Interviewer: The target is the XRE-family helix-turn-helix domain of a bacterial DNA-binding transcriptional regulator: MEKEPVLKAFGQRVRELRKKRNMSQEQLADLAGVHRTYIGMIERAEKNITLCNIERIAKALEVNIKDLF

The starting binder is a 126-residue nanobody: QVQLQESGGGLVQAGGSLRLSCAASGRTFGIPGMGWYRQAPGKEREFVATITRVGTTIYADSVKGRFTISRDNAKNTVYLQMNSLKPEDTAVYYCAAATLRFVDGELTLSGGGYYWGQGTQVTVSS

Computed backbone of the complex, before any changes:
């Protein structure tokens, strides 16, 4: 397994919620205040993610942190 | 801390089924995901399946379609239903709970933070 399973699960959930809102990865990155490529990396489980950035993404998606796990 | 207790392992004939359970106790609030790994003799521990609190699942390719992971959040328990078992499924199965850990002073979701159970043996005879 090249990628960490919990990061894969997190990435799938972010993608699901983003698509429900008809947002591009770049639009979500902009709203969350993160680099334009960051959402793509997270959705592909290519990057560890800090609790602070999890909070930024949750706020941008208008969900609670626990809705992302 | 978190303690994980596996159960449900045993000896079964090829084509048979087993259901593993893993109960978590202790400080279980906020566990991002729980799942199963396995280790056969002479091999590295390998991923089997994981499930998050919201029900997102990830499976290893070798078990897709045969194994189903589920959870009961009220009991802090995850289950692994193993169907169509094959001799190559023979291994010690470990419950694993992912946790956030400090990395450079920040709580981080990463691959390095797990609590582990002691394992339960599954043996599939031909």
């Amino acid at each position: 397994m090249e990628k960490e399973p919990v990061l894969k699960a997190f990435g799938q959930r972010v993608r699901e919620l983003r698509k429900k809102r008809n947002m591009s990865q770049e639009q979500l990155a902009d709203l969350a205040g993160v680099h334009r490529t960051y959402i793509g990396m997270i959705e592909r489980a290519e990057k560890n993610i800090t609790l602070c950035n999890i909070e930024r993404i949750a706020k941008a998606l208008e969900v609670n942190i626990k809705d992302l796990f | 801390q978190v303690q994980l207790q596996e159960s449900g392992g045993g000896l079964v004939q090829a084509g048979g089924s087993l259901r593993l359970s893993c109960a978590a106790s202790g400080r279980t609030f906020g566990i991002p995901g729980m799942g199963w790994y396995r280790q056969a003799p002479g091999k590295e521990r390998e991923f089997v399946a994981t499930i998050t609190r919201v029900g997102t699942t990830i499976y290893a390719d070798s078990v897709k379609g045969r194994f189903t992971i589920s959870r009961d959040n009220a009991k802090n328990t995850v289950y692994l239903q193993m169907n169509s078992l094959k001799p190559e499924d023979t291994a010690v199965y470990y419950c694993a709970a992912a946790t956030l850990r400090f990395v450079d002073g920040e709580l981080t979701l990463s691959g390095g933070g797990y609590y582990w159970g002691q394992g339960t043996q599954v043996t599939v005879s031909s």

Where do they meet?

Designer: The nanobody's CDR2 and nearby framework lie along the target's first helix, from Pro5 to Arg13. CDR1 and CDR2 meet the target's last residue, Phe69, while CDR3 runs beside target Asn48 to Leu51 and reaches the first helix too. Numbering is sequential along each chain, with no antibody scheme. All structures and binding effects here are computed, not measured, and may be mistaken.

Interviewer: The first step mutates binder arginine 53 to leucine in CDR2. The arginine only grazes target Lys66 and Phe69. Is the variant predicted to bind more strongly than the parent sequence?

Designer: No, it is predicted to be far weaker, so Arg53 stays. No reliable bound arrangement emerges. Such light contacts don't explain the loss, though the charge may matter near the target's C-terminus.

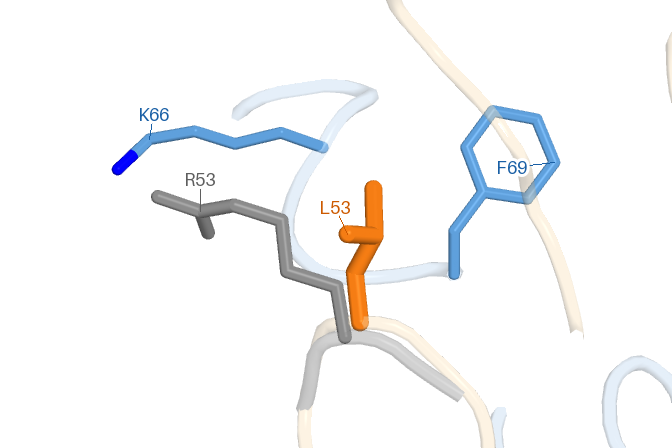
Arginine 53 to leucine, with the old side chain gray, the new one orange, and target Lys66 and Phe69 blue. Only one of the repeated predictions is pictured each time, with dashes for its possible hydrogen bonds; a bond that most other predictions lack is treated as absent in the text.

Interviewer: In CDR3, Thr108 rests against target Asn48 and Thr50. Which better describes the prediction for threonine 108 to isoleucine, a stronger binder or a weaker one?

Designer: A weaker one is predicted, and the mutation is dropped. Isoleucine touches the same residues. Binder Thr56 gains target Gln12, but binder Glu106 loses target Thr50. A small polar side chain may better suit this polar loop.

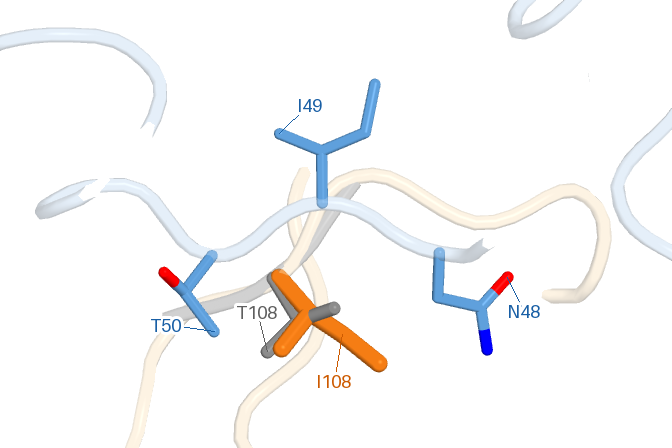
Threonine 108 to isoleucine, beside target Asn48, Ile49 and Thr50.

Interviewer: Val103, also in CDR3, has no consistent contact with the target. Does valine 103 to isoleucine give a stronger or weaker predicted binder?

Designer: Neither; it is modelled about on par with the parent sequence, which stays. Isoleucine just brushes target Asn48, probably too lightly to matter. Elsewhere, binder Thr56 picks up target Gln12, and binder Leu109 loses its packing against target Ile49.

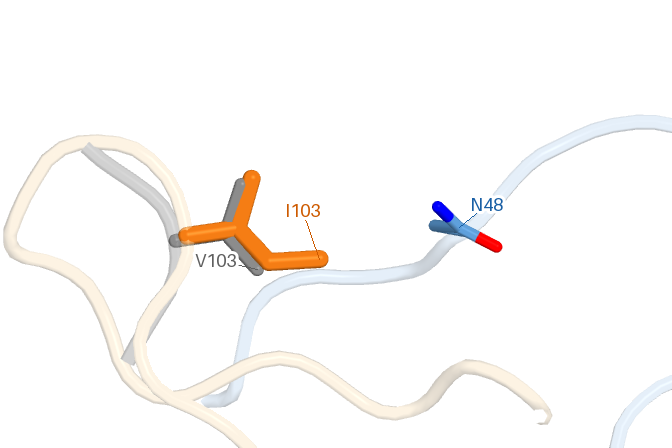
Valine 103 to isoleucine, with target Asn48.

Interviewer: Ile58 in CDR2 lies against target Lys8 and Ala9. Predict the consequence of isoleucine 58 to tyrosine for target engagement.

Designer: Probably much weaker engagement, so Ile58 remains. The prediction cannot place this variant with confidence. I suspect the ring is too bulky to lie against the helix.

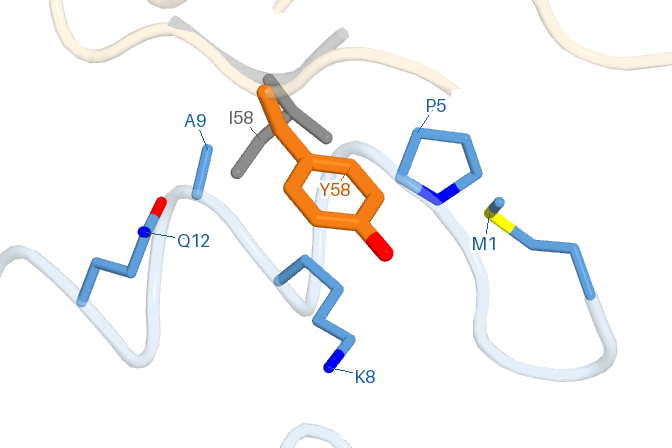
Isoleucine 58 to tyrosine, near target Pro5, Lys8, Ala9 and Gln12.

Interviewer: Pro32 in CDR1 contacts target Phe69. Is proline 32 to valine expected to bind more strongly than the parent sequence?

Designer: Yes, it is predicted to be stronger, and it becomes the parent sequence. Valine keeps the Phe69 contact, and binder Thr56 now reaches target Gln12. Valine may fit the ring better, or removing proline may relax the loop.

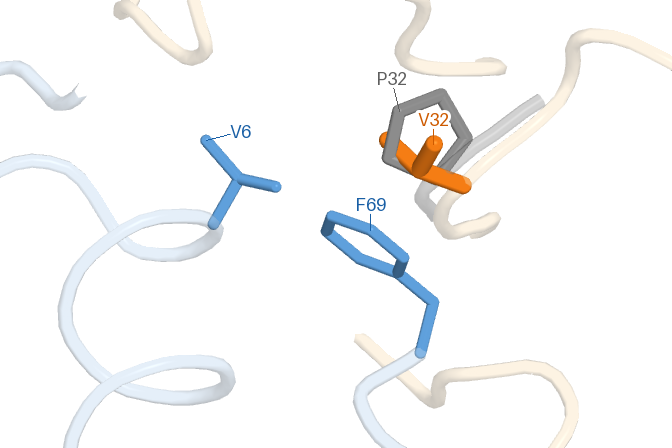
Proline 32 to valine, with target Val6 and Phe69.

Interviewer: That new Val32 leans on target Phe69. Is valine 32 to phenylalanine better described as a stronger predicted binder or a weaker one?

Designer: A much weaker one by prediction, so valine stays. Phenylalanine reaches target Val6 as well as Phe69, but binder Leu109 loses the Phe69 contact it has in the parent sequence, and framework Phe47 loses target Met1. The ring probably crowds a space that several binder residues share.

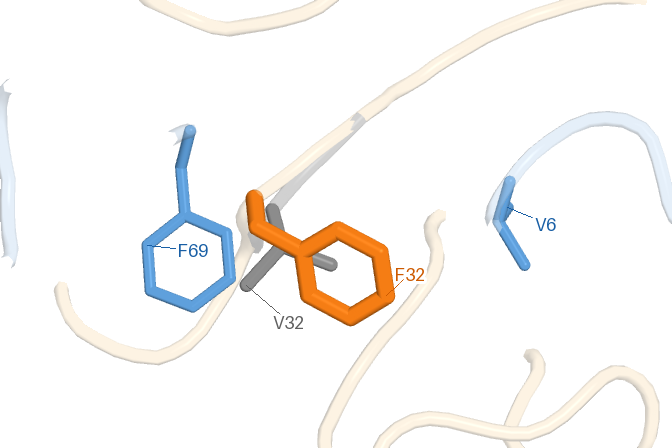
Valine 32 to phenylalanine, with target Val6 and Phe69.

Interviewer: Back at binder Ile58, against target Lys8 and Ala9, is isoleucine 58 to leucine modelled as stronger or weaker?

Designer: Far weaker in the model, and it is not kept. Leucine touches target Pro5 and Lys8 but gives up Ala9. Since tyrosine also fares badly, the helix seems to favor isoleucine's particular shape, branched close to the backbone.

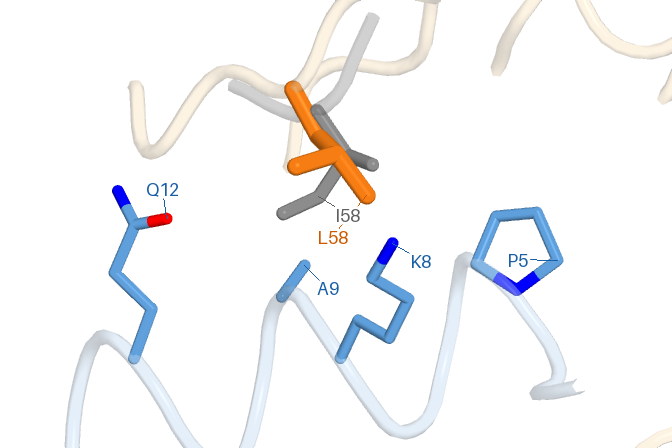
Isoleucine 58 to leucine, beside target Pro5, Lys8, Ala9 and Gln12.

Interviewer: Val54 in CDR2 nestles among target Arg13, Asp67 and Phe69, with a backbone-to-backbone hydrogen bond to Phe69. What do you predict for engagement after valine 54 to isoleucine?

Designer: Probably weaker engagement, so Val54 is retained. Isoleucine keeps all those modelled contacts and adds target Leu68, while binder Phe47 loses target Met1. Even one extra carbon may nudge the binder out of a snug fit.

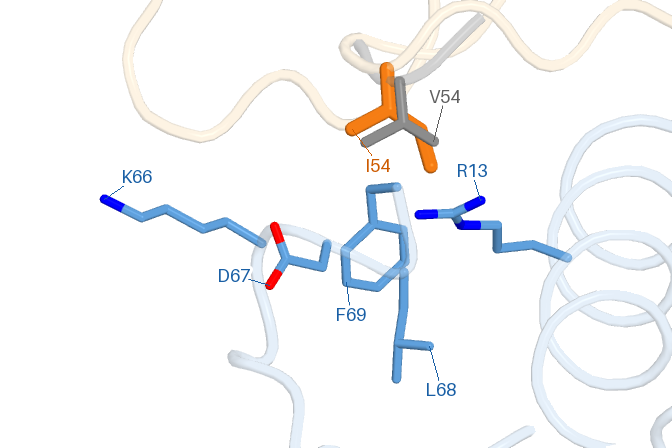
Valine 54 to isoleucine, among target Arg13, Asp67, Leu68 and Phe69.

Interviewer: Leu109 in CDR3 touches target Val6, Leu7, Phe10, Ile49 and Phe69, and its backbone hydrogen-bonds to that of Ile49. Is leucine 109 to glycine a stronger predicted binder than the parent sequence?

Designer: No, it is computed to be far weaker, and leucine stays. No dependable complex is found. Glycine presumably leaves that hydrophobic pocket empty and makes the loop floppier.

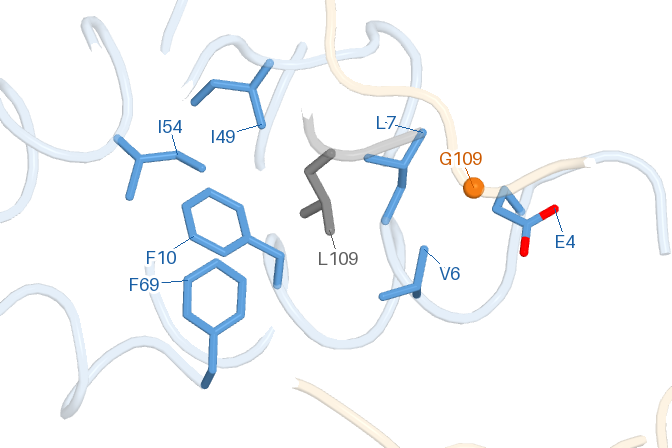
Leucine 109 to glycine, laid onto the earlier design's pose, with target Val6, Leu7, Phe10, Ile49 and Phe69.

Interviewer: Its neighbor Ser110 sits against target Asn48. Which fits the prediction for serine 110 to histidine, stronger or weaker?

Designer: Much weaker predicted binding, so serine is kept. Histidine only skims target Val6 and Asn48. Binder Tyr114 loses its packing against target Glu4, and binder Phe47 loses target Met1. The larger side chain may lift this part of CDR3 away.

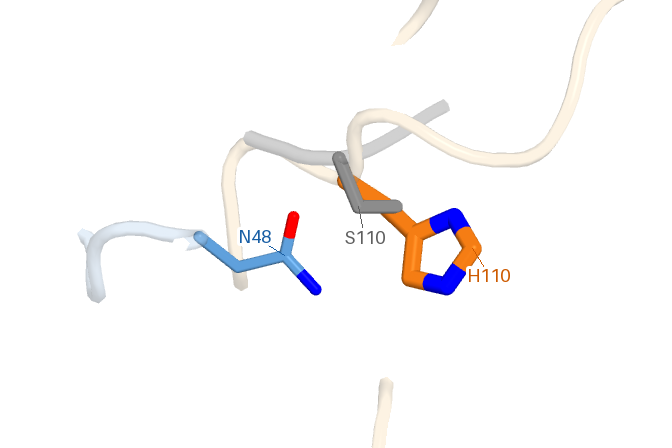
Serine 110 to histidine, with target Asn48.

Interviewer: Take binder leucine 109 to asparagine, in the pocket around target Phe10. Is that expected to be stronger or weaker?

Designer: It is expected to be far weaker and is set aside. Its position on the target is uncertain. Asparagine is close to leucine in size, but burying its amide among nonpolar groups probably costs hydrogen bonds to water without replacing them.

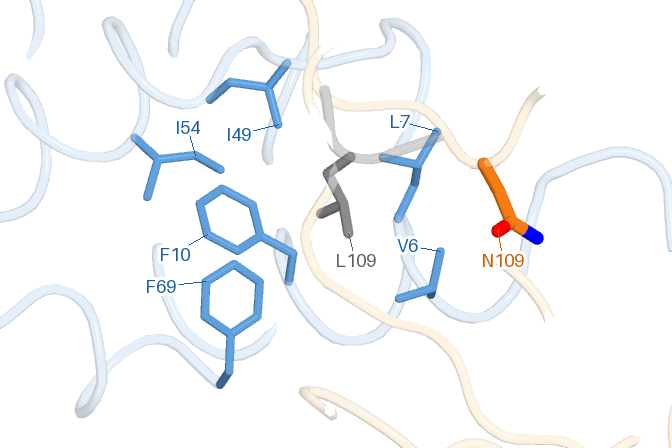
Leucine 109 to asparagine, laid onto the earlier design's pose, with target Val6, Leu7, Phe10, Ile49 and Phe69.

Interviewer: Binder Leu109 has aromatic partners in target Phe10 and Phe69. Predict what leucine 109 to tyrosine does to engagement.

Designer: Much weaker engagement is expected, and the parent sequence stands. Tyrosine touches only target Glu4 and Val6, and the backbone bond to Ile49 is gone. Binder Leu100 gains target Phe69, and binder Phe102 gains target Leu51 and Ile54, but binder Phe47, Thr52 and Glu106 all lose contacts. The ring appears too large for the pocket, forcing the loop to rearrange.

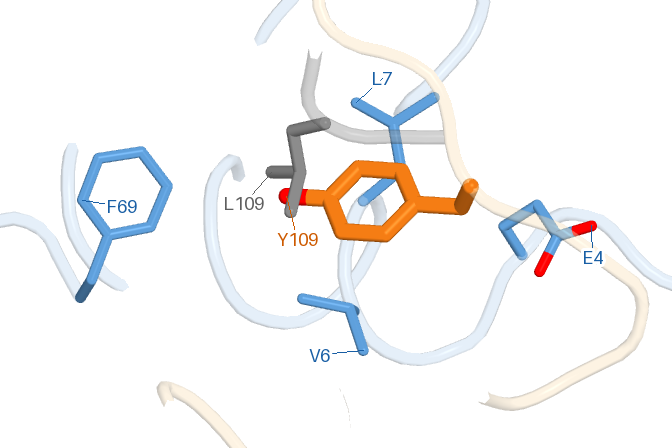
Leucine 109 to tyrosine, with the old binder laid onto the new pose, near target Glu4, Val6, Leu7 and Phe69.

Interviewer: Consider binder valine 54 to tyrosine, where valine meets target Arg13, Asp67 and Phe69. Is the variant predicted to be stronger?

Designer: No, far weaker by prediction, so valine remains. Tyrosine keeps those contacts and hydrogen-bonds to Arg13, and binder Thr52 gains a hydrogen bond to the Phe69 backbone. However, binder Phe47 and Thr56 lose target Met1 and Gln12, respectively. The contacts don't readily explain so large a drop; the bulk may cost more than the new bonds return.

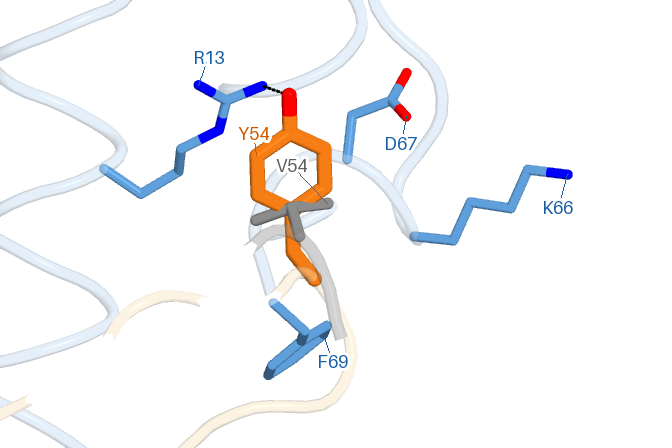
Valine 54 to tyrosine, among target Arg13, Lys66, Asp67 and Phe69.

Interviewer: Binder Leu109 bridges the target's first helix and Ile49. Which describes leucine 109 to glutamine, a stronger predicted binder or a weaker one?

Designer: A far weaker one is predicted, and it is discarded. Glutamine touches only target Val6, and the binder shifts. New contacts form, including a hydrogen bond from binder Arg53 to the backbone of target Lys66, but binder Leu107 loses its backbone bond to target Leu51. As with asparagine, the pocket seems to reject an amide.

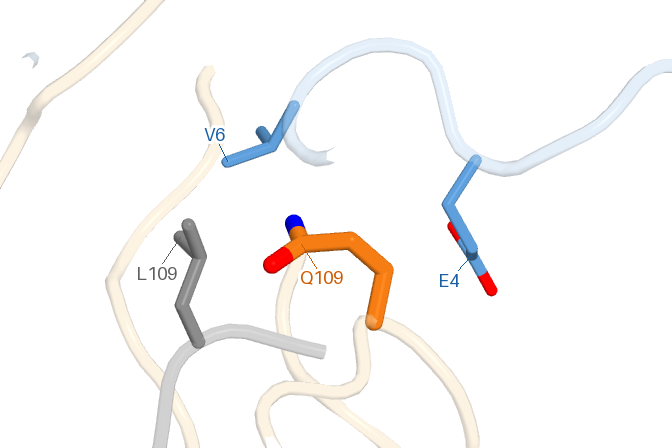
Leucine 109 to glutamine, with the old binder laid onto the new pose, near target Glu4 and Val6.

Interviewer: What about binder valine 54 to leucine, again against target Arg13, Asp67 and Phe69? Is it computed to be stronger or weaker?

Designer: Far weaker as computed, so Val54 stays. There is no trustworthy complex to inspect. Isoleucine, tyrosine and leucine are all larger than valine, which suggests limited room. Isoleucine may suffer least because it shares valine's branching.

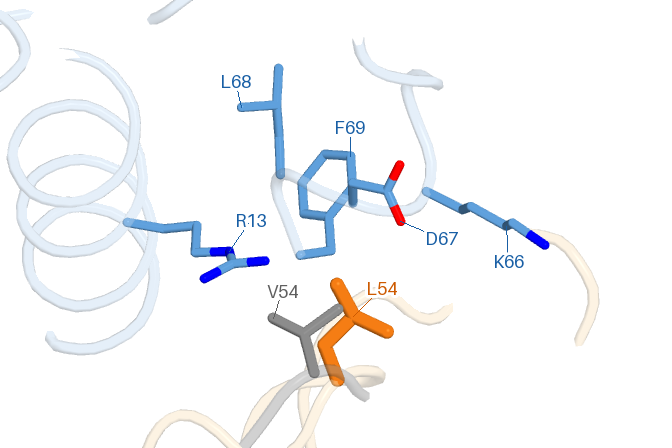
Valine 54 to leucine, among target Arg13, Asp67, Leu68 and Phe69.

Interviewer: Thr56 in CDR2 touches target Ala9 and Gln12. Predict the consequence of threonine 56 to valine for engagement.

Designer: Stronger engagement is expected, and the mutation is carried forward. Valine keeps Ala9 and trades Gln12 for target Arg13. Swapping a hydroxyl for a methyl preserves the shape and probably better suits alanine and the nonpolar stem of arginine.

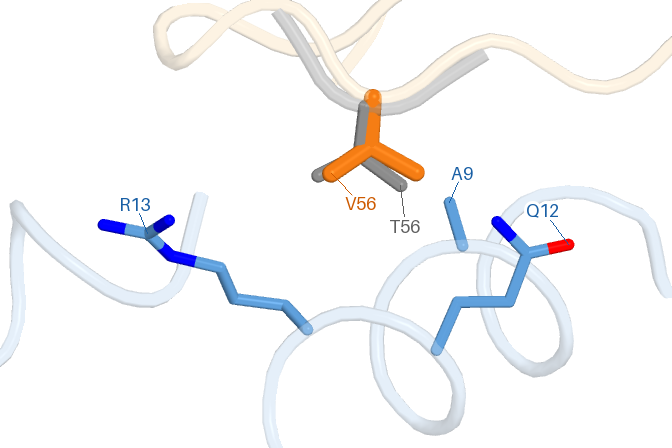
Threonine 56 to valine, beside target Ala9, Gln12 and Arg13.

Interviewer: Which design comes out best overall?

Designer: The one combining proline 32 to valine with threonine 56 to valine. It is predicted to bind far better than the starting design, with a confidently modelled interface. Its sequence is: QVQLQESGGGLVQAGGSLRLSCAASGRTFGIVGMGWYRQAPGKEREFVATITRVGVTIYADSVKGRFTISRDNAKNTVYLQMNSLKPEDTAVYYCAAATLRFVDGELTLSGGGYYWGQGTQVTVSS

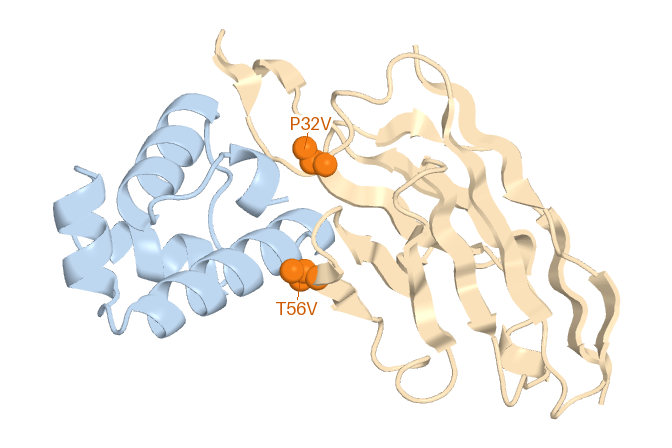
The whole final complex, with the target pale blue, the binder pale orange, and binder Val32 and Val56 as orange spheres.

Interviewer: What does this target want from a binder?

Designer: The predictions favor closely fitted aliphatic side chains. In CDR3, they favor Leu109 in the pocket formed by target Val6, Leu7, Phe10, Ile49 and Phe69. In CDR1 and CDR2, they favor compact residues branched near the backbone: Val32 and Val54 around target Phe69, and Val56 and Ile58 along the first helix. Backbone hydrogen bonds join binder Val54, Leu107 and Leu109 to target Phe69, Leu51 and Ile49, respectively. Beside target Asn48, the binder's small polar Thr108 and Ser110 are preferred, and its Arg53 is worth keeping despite little contact.

The predictions disfavor emptying the pocket at binder position 109 or offering it an amide or tyrosine. They also disfavor aromatic rings at 32, 54, 58 and 110, and even conservative changes of shape at 54 and 58. On this surface, fit appears to matter more than added contacts.